Engineer: The target is a probable molybdenum cofactor guanylyltransferase from Planctomycetota: MAPPRSLALRVGAVVLCGGRSSRMGTSKALLPVGREVMLQRVCRVLAPLVHTITVVAAEGQELPDLSNEWLSTTTSRPLSCMSREMLAGDEPFIRVVRDPVECRGPLAGLAVGLADLLGEVDCVYVSACDTPLLRPEFVAAMIDSLEGAEIAVPFDGQFHHPLAAVYRISVLPRIEELLAADRLRPVYLFEKCRTREIPVADLRRVDASLDSLCNANTPEEYASVLARLVGEETP

The starting nanobody, numbered sequentially rather than by an antibody scheme, is: QVQLQESGGGLVEAGGSLRLSCLGSGLDFSFYVMGWFRQAPGKEREFVASITGFLRITNYADSVKGRFTISRDNAKNTVYLQMSSLKPEDTAVYYCAGRRYSGEEVWGQGTQVTVSS

Predicted structure:
């Protein structure tokens, strides 16, 4: 393999949105967070860091406006030249795919998202839709952490955070093998691939409070997130 | 808008040292993977070194490992290449480059390094 002639690496994002959240009583994707909804906030934070975004949703799931028009009116951070060209064209920067097989866990959703991006990106940052405090610095640090591995995943000594992790497109066949064998837990993928476990302590260098790992899974967690955002947005 | 400007090139004797600098304007350096490439006359451009934005993970071409060190100062939007134990085969135009995580690349105009025997 010849030495690289450029620093090129195409990074996409996959946002897994189709899970059930009976604890909240409503779809998390549509919960208000300031002037937007939860899914919109996650996508807005990711947009300047990636080539494209694929949202994986359940069949029939109601989704907010994710159009190029919406994105162009809400982003305050500079987008890459390529992202701006996509926003000016007819191709959607944020694409939606529907997972026809519900309730098979995050590996199934990930497989759907990776398949949509095959041939377009080298790797993806995978996010849940319920991390409204996601920081761009955290995402960039996770991408940096991939290096020569197939997966970079945060690890706190006990639990992995597979929906705050980076996956090379090339892991898709391994995911398909696991799904065929009814092995649905992400840890099975980490064992089959070259996986870098990134200590969360290292990630505090760019995200001291680990805000990016805060899920809004319960009404109490959601209320706490809203209280923090009001305090940060109100002088 | 986004611009990279190299400096620090020049003529140096074999075995000597030189420090290249690359100043960025119109960008937040922390969101870029930065690197150095070089092109000798009649040769294809080749990778020299890279350093990531936040965790500062470095990578080097085999031909320069142990002799060159890449570093960055994000507050100053500057990346450096400290070159030691220079050889005549290190003679080239050295280019600073950056890649935003979304894939956008930016290149400097290059600075000449000439190593005399």
């Amino acid at each position: 393999m010849a030495p690289p002639r450029s620093l090129a690496l195409r990074v996409g994002a996959v946002v897994l949105c189709g899970g059930r959240s009976s604890r909240m009583g409503t779809s998390k994707a549509l919960l208000p967070v300031g002037r937007e909804v939860m899914l919109q906030r996650v996508c807005r934070v990711l947009a300047p860091l990636v080539h494209t975004i694929t949202v994986v949703a359940a069949e029939g799931q109601e989704l907010p406006d994710l159009s190029n028009e919406w994105l162009s009116t809400t982003t305050s951070r500079p987008l890459s030249c390529m992202s701006r060209e996509m926003l000016a064209g007819d191709e959607p920067f944020i694409r939606v795919v529907r997972d026809p097989v519900e309730c098979r866990g995050p590996l199934a959703g990930l497989a759907v998202g990776l398949a949509d991006l095959l041939g377009e990106v080298d790797c993806v940052y995978v996010s849940a839709c319920d991390t409204p405090l996601l920081r761009p610095e955290f995402v960039a640090a996770m991408i940096d952490s991939l290096e020569g591995a197939e997966i970079a995943v945060p690890f706190d000594g006990q639990f992995h955070h597979p929906l705050a992790a980076v996956y090379r497109i090339s892991v898709l066949p391994r995911i398909e093998e696991l799904l065929a064998a009814d092995r649905l837990r992400p840890v099975y993928l980490f064992e089959k691939c070259r996986t870098r476990e990134i200590p969360v302590a290292d990630l505090r260098r760019v995200d001291a409070s680990l805000d990016s790992l805060c899920n809004a899974n319960t009404p109490e967690e959601y209320a706490s997130v809203l209280a923090r955002l009001v305090g940060e947005e109100t002088p | 808008q986004v611009q990279l400007q190299e400096s620090g090139g020049g003529l140096v004797e074999a075995g000597g040292s030189l420090r290249l600098s690359c100043l960025g304007s119109g960008l937040d350096f922390s969101f870029y993977v930065m690197g150095w490439f070089r092109q000798a006359p009649g040769k294809e451009r080749e990778f020299v070194a890279s350093i990531t934005g936040f965790l500062r993970i470095t990578n080097y071409a085999d031909s320069v490992k142990g002799r060159f060190t890449i570093s960055r100062d994000n507050a100053k939007n500057t990346v450096y290449l400290q070159m030691s134990s220079l050889k005549p085969e290190d003679t080239a135009v050295y280019y600073c480059a950056g890649r935003r995580y979304s894939g956008e690349e930016v290149w400097g105009q290059g600075t000449q390094v000439t190593v005399s025997s």

Analyst: Every structure and outcome here is a computed prediction, with nothing measured in a lab.

Engineer: What does T52Y/R99H/E105D do? In CDR2, T52 hydrogen-bonds to target D144. In CDR3, R99 lies along target L7, A8 and L9, bonding to the L7 backbone, while E105 grazes L7 and A8.

Analyst: The modelled interface deteriorates sharply, leaving no reliable pose. Tyrosine may be too bulky beside D144, but the three effects can't be separated.

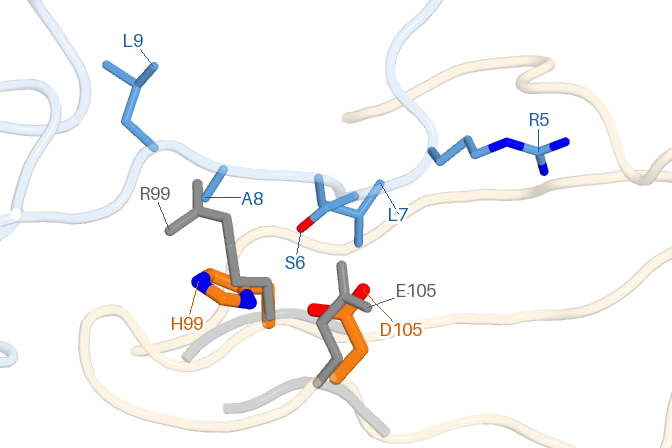
R99H and E105D near target R5 to L9, with old side chains gray, new ones orange and target residues blue. Dashes in these pictures mark polar contacts in a single prediction; only those that persist from model to model count as bonds in the text.

Engineer: S50W/T52N/R99M changes two of those positions again, plus CDR2's S50, which just brushes target L7.

Analyst: The interface deteriorates, and the binder's placement is uncertain. Methionine can't reproduce arginine's hydrogen bond, and tryptophan may crowd L7, though neither is tested alone.

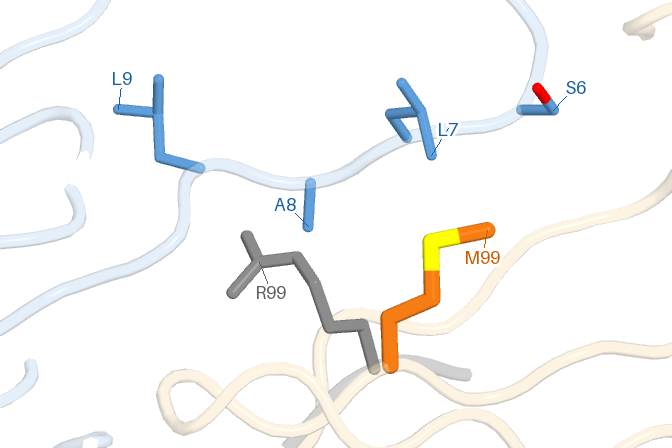
R99M beside target S6, L7, A8 and L9.

Engineer: And Y101K? This CDR3 tyrosine rests against target A140, I143 and D144, and hydrogen-bonds to D144.

Analyst: There is a large deterioration, with no dependable pose. Lysine could in principle pair with aspartate, so the site probably needs the ring's broad nonpolar face more than a positive charge.

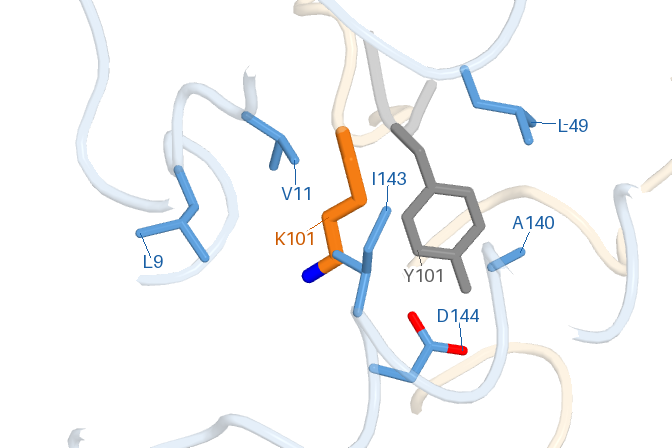
Y101K among target V11, L49, A140, I143 and D144.

Engineer: F31Y/T52L/Y101H replaces both hydrogen-bond partners of target D144, along with CDR1's F31, which contacts target L49, R77 and P136.

Analyst: The modelled interface deteriorates badly, and no new contacts can be trusted. Leucine lacks threonine's hydroxyl and histidine is shorter than tyrosine, so lost bonding to D144 is one plausible cause.

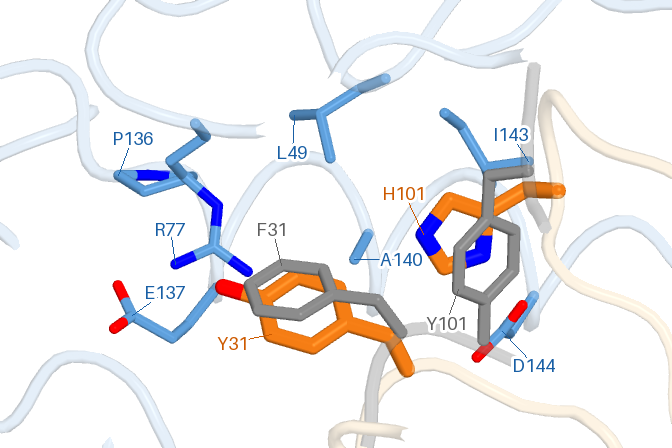
Y101H and F31Y with target L49, P136, A140 and D144.

Engineer: What about L55F, in CDR2, where leucine sits against target A141?

Analyst: The interface holds about level, so the baseline stays. Phenylalanine keeps A141 and reaches target D202, L203 and R205. Binder F31 trades target R77 for A140, binder R99 loses target L9, and binder S102 loses its hydrogen bond to target S80. The gains and losses may simply cancel.

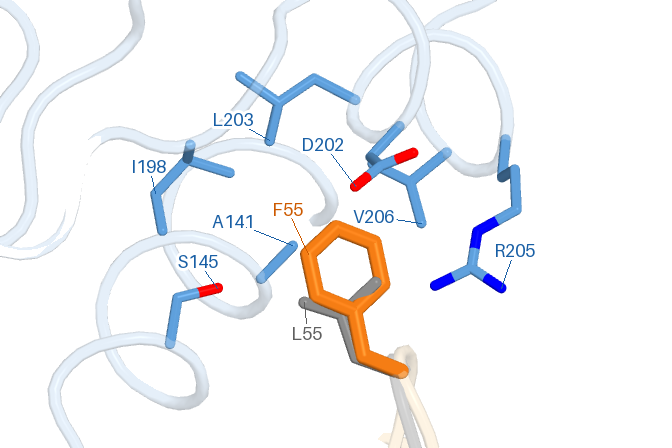
L55F near target A141, D202, L203 and R205.

Engineer: F31R puts arginine where the ring meets target L49, R77 and P136. How does it fare?

Analyst: The interface deteriorates greatly, with no convincing arrangement. A positive charge likely fits poorly against nonpolar leucine and proline, especially with another arginine nearby.

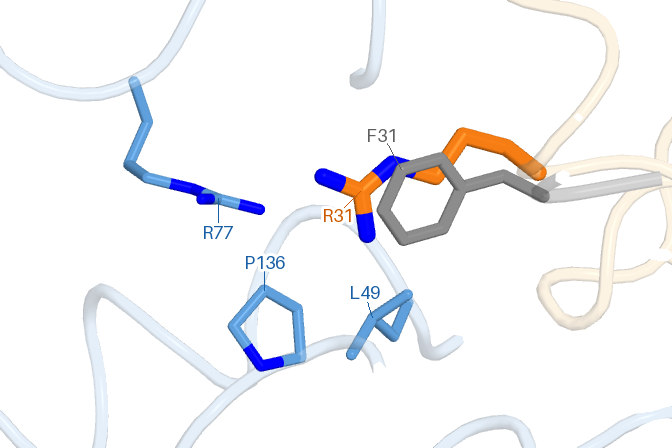
F31R facing target L49, R77 and P136.

Engineer: And G35K, at a CDR1 glycine that only skims target L7?

Analyst: A steep deterioration follows, and the pose is unresolved. Glycine has no side chain, so its value may be the room it leaves for L7, which lysine would fill.

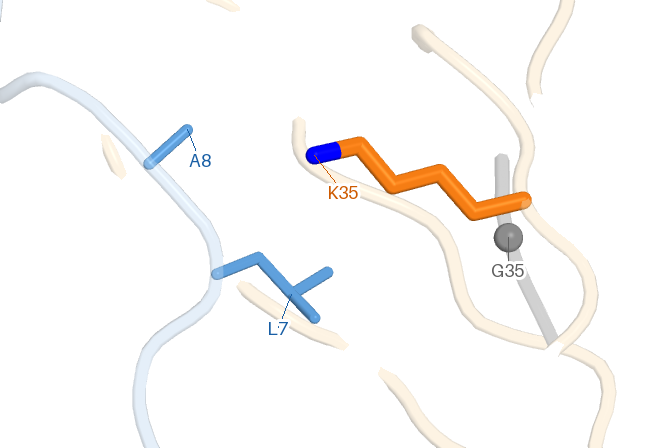
G35K beside target L7 and A8.

Engineer: Take G53E/L55M/R99P. CDR2's G53 lightly touches target D144, L55 covers target A141, and R99 holds the target's L7 stretch.

Analyst: The modelled interface deteriorates, without a trustworthy pose. Glutamate may repel D144, and proline may distort CDR3. Methionine's own effect is hidden by theirs.

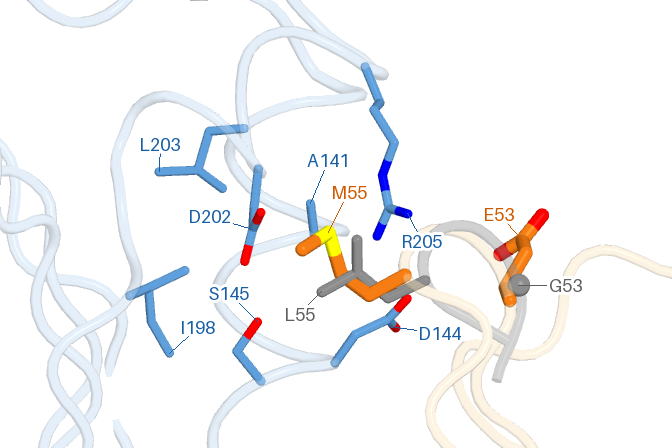
L55M and G53E near target A141, D144 and R205.

Engineer: F31S/R99K/R100T alters the ring on target L49, the arginine on target L7, and CDR3's R100, which bonds to the target backbone at P48 and P78 and contacts S80.

Analyst: It deteriorates severely, and the binder can't be placed reliably. Removing a large nonpolar contact while shortening both arginines probably costs both packing and hydrogen bonds.

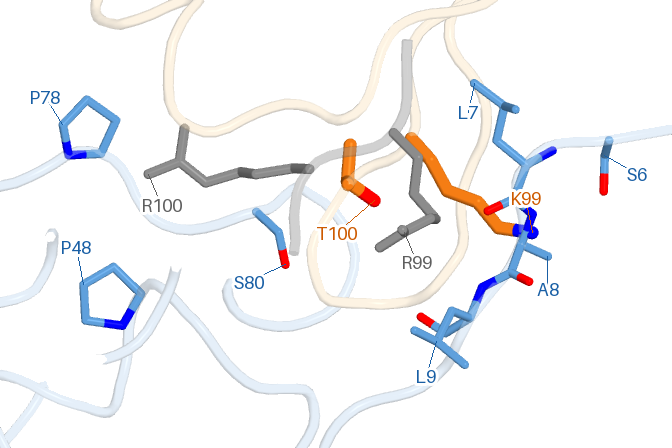
R99K and R100T, overlaid on the baseline pose, with target L7, P48, P78 and S80.

Engineer: What happens with L55G, at the leucine over target A141?

Analyst: The interface deteriorates heavily, with no settled pose. Since phenylalanine is tolerated, nonpolar bulk seems important here, although glycine could also loosen the loop.

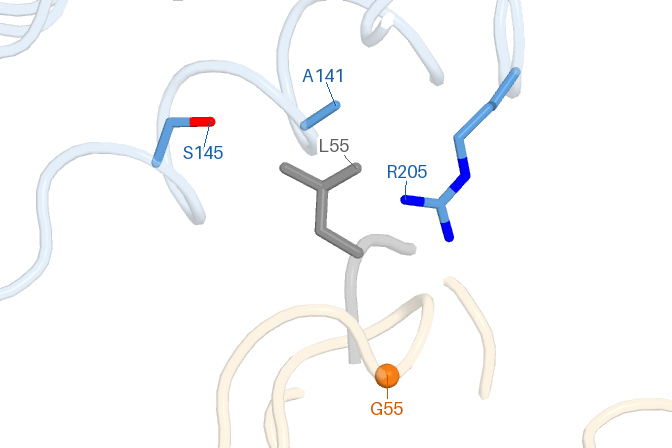
L55G, overlaid on the baseline pose, near target A141, S145 and R205.

Engineer: And L55H, against that same target A141?

Analyst: Again the deterioration is large and the placement doubtful. A ring alone apparently isn't enough: histidine is more polar than leucine or phenylalanine, and likely costlier to bury against alanine.

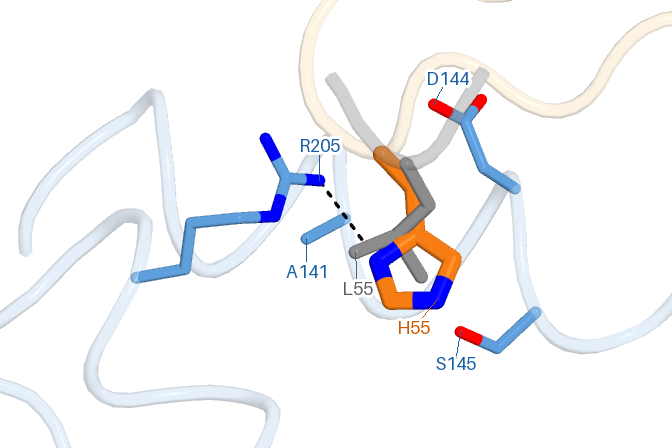
L55H with target A141, D144, S145 and R205.

Engineer: G53K/F54S/I57T is all CDR2. G53 borders target D144, F54 lies on target E137, A140 and V206, and I57 grazes target D144, S145 and E147.

Analyst: The modelled interface deteriorates sharply, and its geometry is unclear. Losing the ring over A140 and V206 is a reasonable suspect, but this mutant doesn't isolate it.

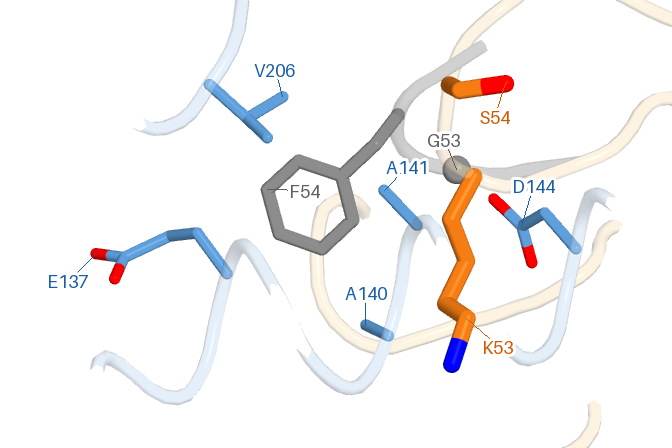
F54S and G53K, overlaid on the baseline pose, with target E137, A140, D144 and V206.

Engineer: How about E105S? That glutamate makes only glancing contact with target L7 and A8.

Analyst: The modelled interface improves, and this mutant becomes the baseline. S105 contacts target P4, binder V33 meets target A8, and binder Y101 gains a backbone-to-backbone hydrogen bond with target V11. A small, neutral residue may let the target's N-terminal segment settle closer. Meanwhile, binder R99 loses its bond to target L7 and its L9 contact, and now sits near the similarly charged target R10.

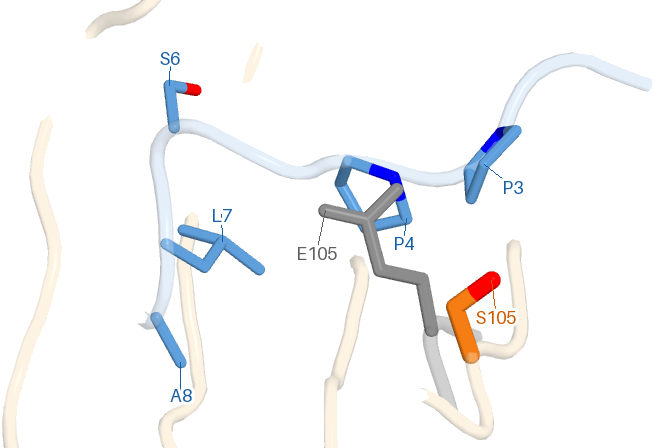
E105S beside target P3, P4, S6, L7 and A8.

Engineer: On that baseline, what does S30R/R99S/S102T do? CDR1's S30 has no steady partner, and R99 touches target L7 and A8, close to R10. CDR3's S102 contacts target V50, with a backbone hydrogen bond to H51.

Analyst: The interface improves greatly, and all three mutations join the baseline. R30 forms a salt bridge with target E137. S99 keeps the packing and hydrogen-bonds to target S6 and the L7 backbone, while T102 retains serine's contacts. Binder F47 gains target L7 and binder Y101 gains target A8, though binder W107 leaves target M1. The new charge pair and relief of repulsion near R10 plausibly both help, but no single mutation can take the credit.

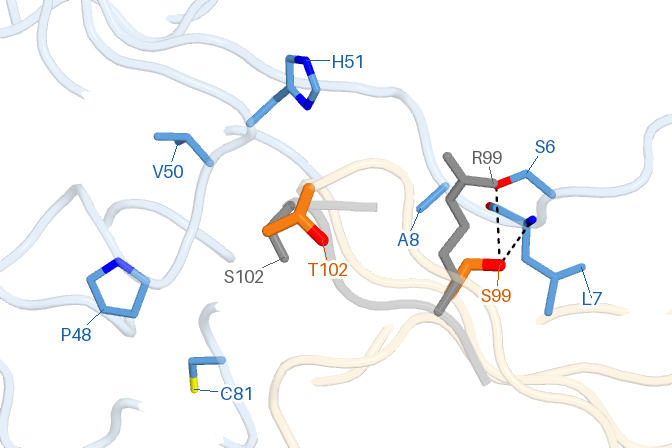
R99S and S102T with target S6, L7, A8, V50 and H51.

Engineer: Consider G35S/G53V/I57L. The glycines just reach target L7 and D144 respectively, and I57 now rests on target D144 and E147.

Analyst: The deterioration is large, and no pose is credible. As with earlier mutants at these glycines, there may be too little room for side chains, though reshaping residue 57 could also matter.

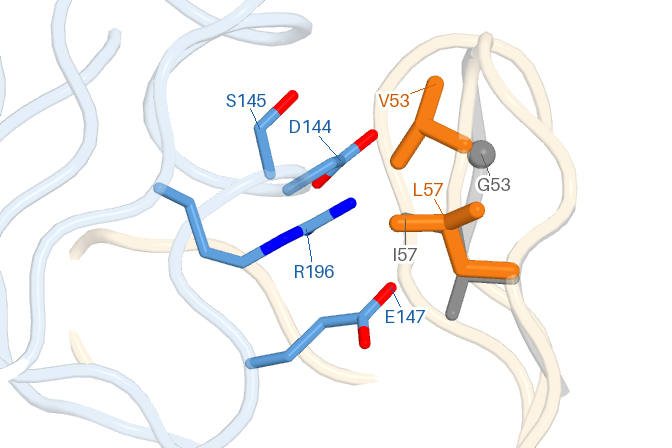
I57L and G53V near target D144, S145 and E147.

Engineer: And F54Y/I57Y/T102R? F54 covers target E137, A140 and V206, I57 meets target D144 and E147, and T102 sits against target V50 with its backbone bond to H51.

Analyst: The modelled interface deteriorates drastically, leaving the contacts undetermined. Every replacement is larger, so crowding is a possible cause.

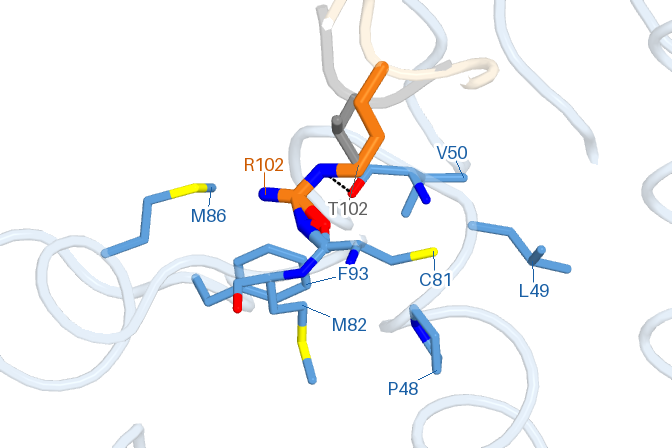
T102R among target P48, L49, V50 and C81.

Engineer: What of G98L, at a CDR3 glycine in faint contact with target L7?

Analyst: The interface deteriorates, so the baseline stands. Leucine still only brushes L7. Binder F37 gains target S6, and binder Y101 gains target L49 and a bond to the A140 backbone. However, binder V33 loses target L7 and A8, and binder I57 loses target D144. The added bulk may shift its neighbours, but the contacts don't clearly explain the result.

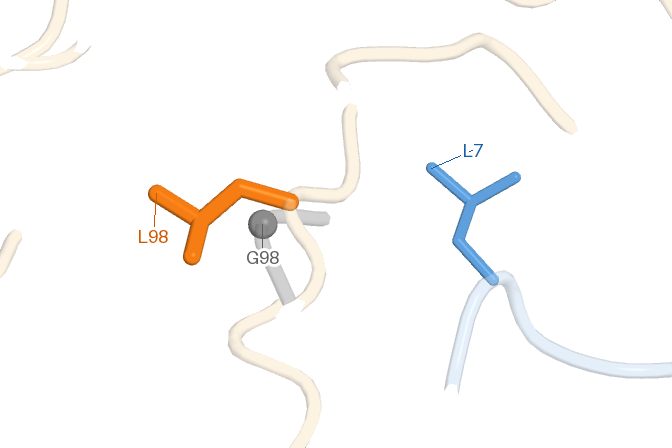
G98L beside target L7.

Engineer: Which design comes out best overall?

Analyst: S30R/R99S/S102T/E105S, whose predicted interface is confident and greatly improved over the start: QVQLQESGGGLVEAGGSLRLSCLGSGLDFRFYVMGWFRQAPGKEREFVASITGFLRITNYADSVKGRFTISRDNAKNTVYLQMSSLKPEDTAVYYCAGSRYTGESVWGQGTQVTVSS

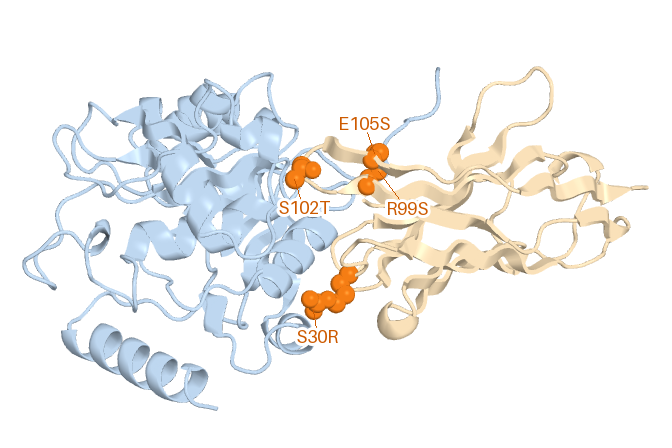
The final complex, with the target pale blue, the binder pale orange and side chains changed from the start as orange spheres.

Engineer: So what does this target want from a binder?

Analyst: The predictions favor aromatic and nonpolar side chains along the target helix from P136 to D144. Binder F31 covers target L49 and P136, and binder Y101 lies on target A140 and I143 while bonding to D144 and V11. Binder position 55 suits leucine or phenylalanine against target A141. Single mutations support all three positions, whereas binder F54, T52, I57 and R100 make contacts but change only in combinations.

The target's N-terminal segment appears to want space, with its L7 against binder V33 and framework F37 and F47. Nearby, the predictions favor glycine at binder 35 and 98, and serine at 105. They also favor, as a set, binder S99 bonding to target S6 and L7, binder R30 pairing with target E137, and binder T102 against target V50.

They disfavor positive charges at binder 31 and 101, glycine or histidine at 55, and bulk at 35 or 98. Every mutant replacing binder G53 also deteriorates, though always with other mutations present.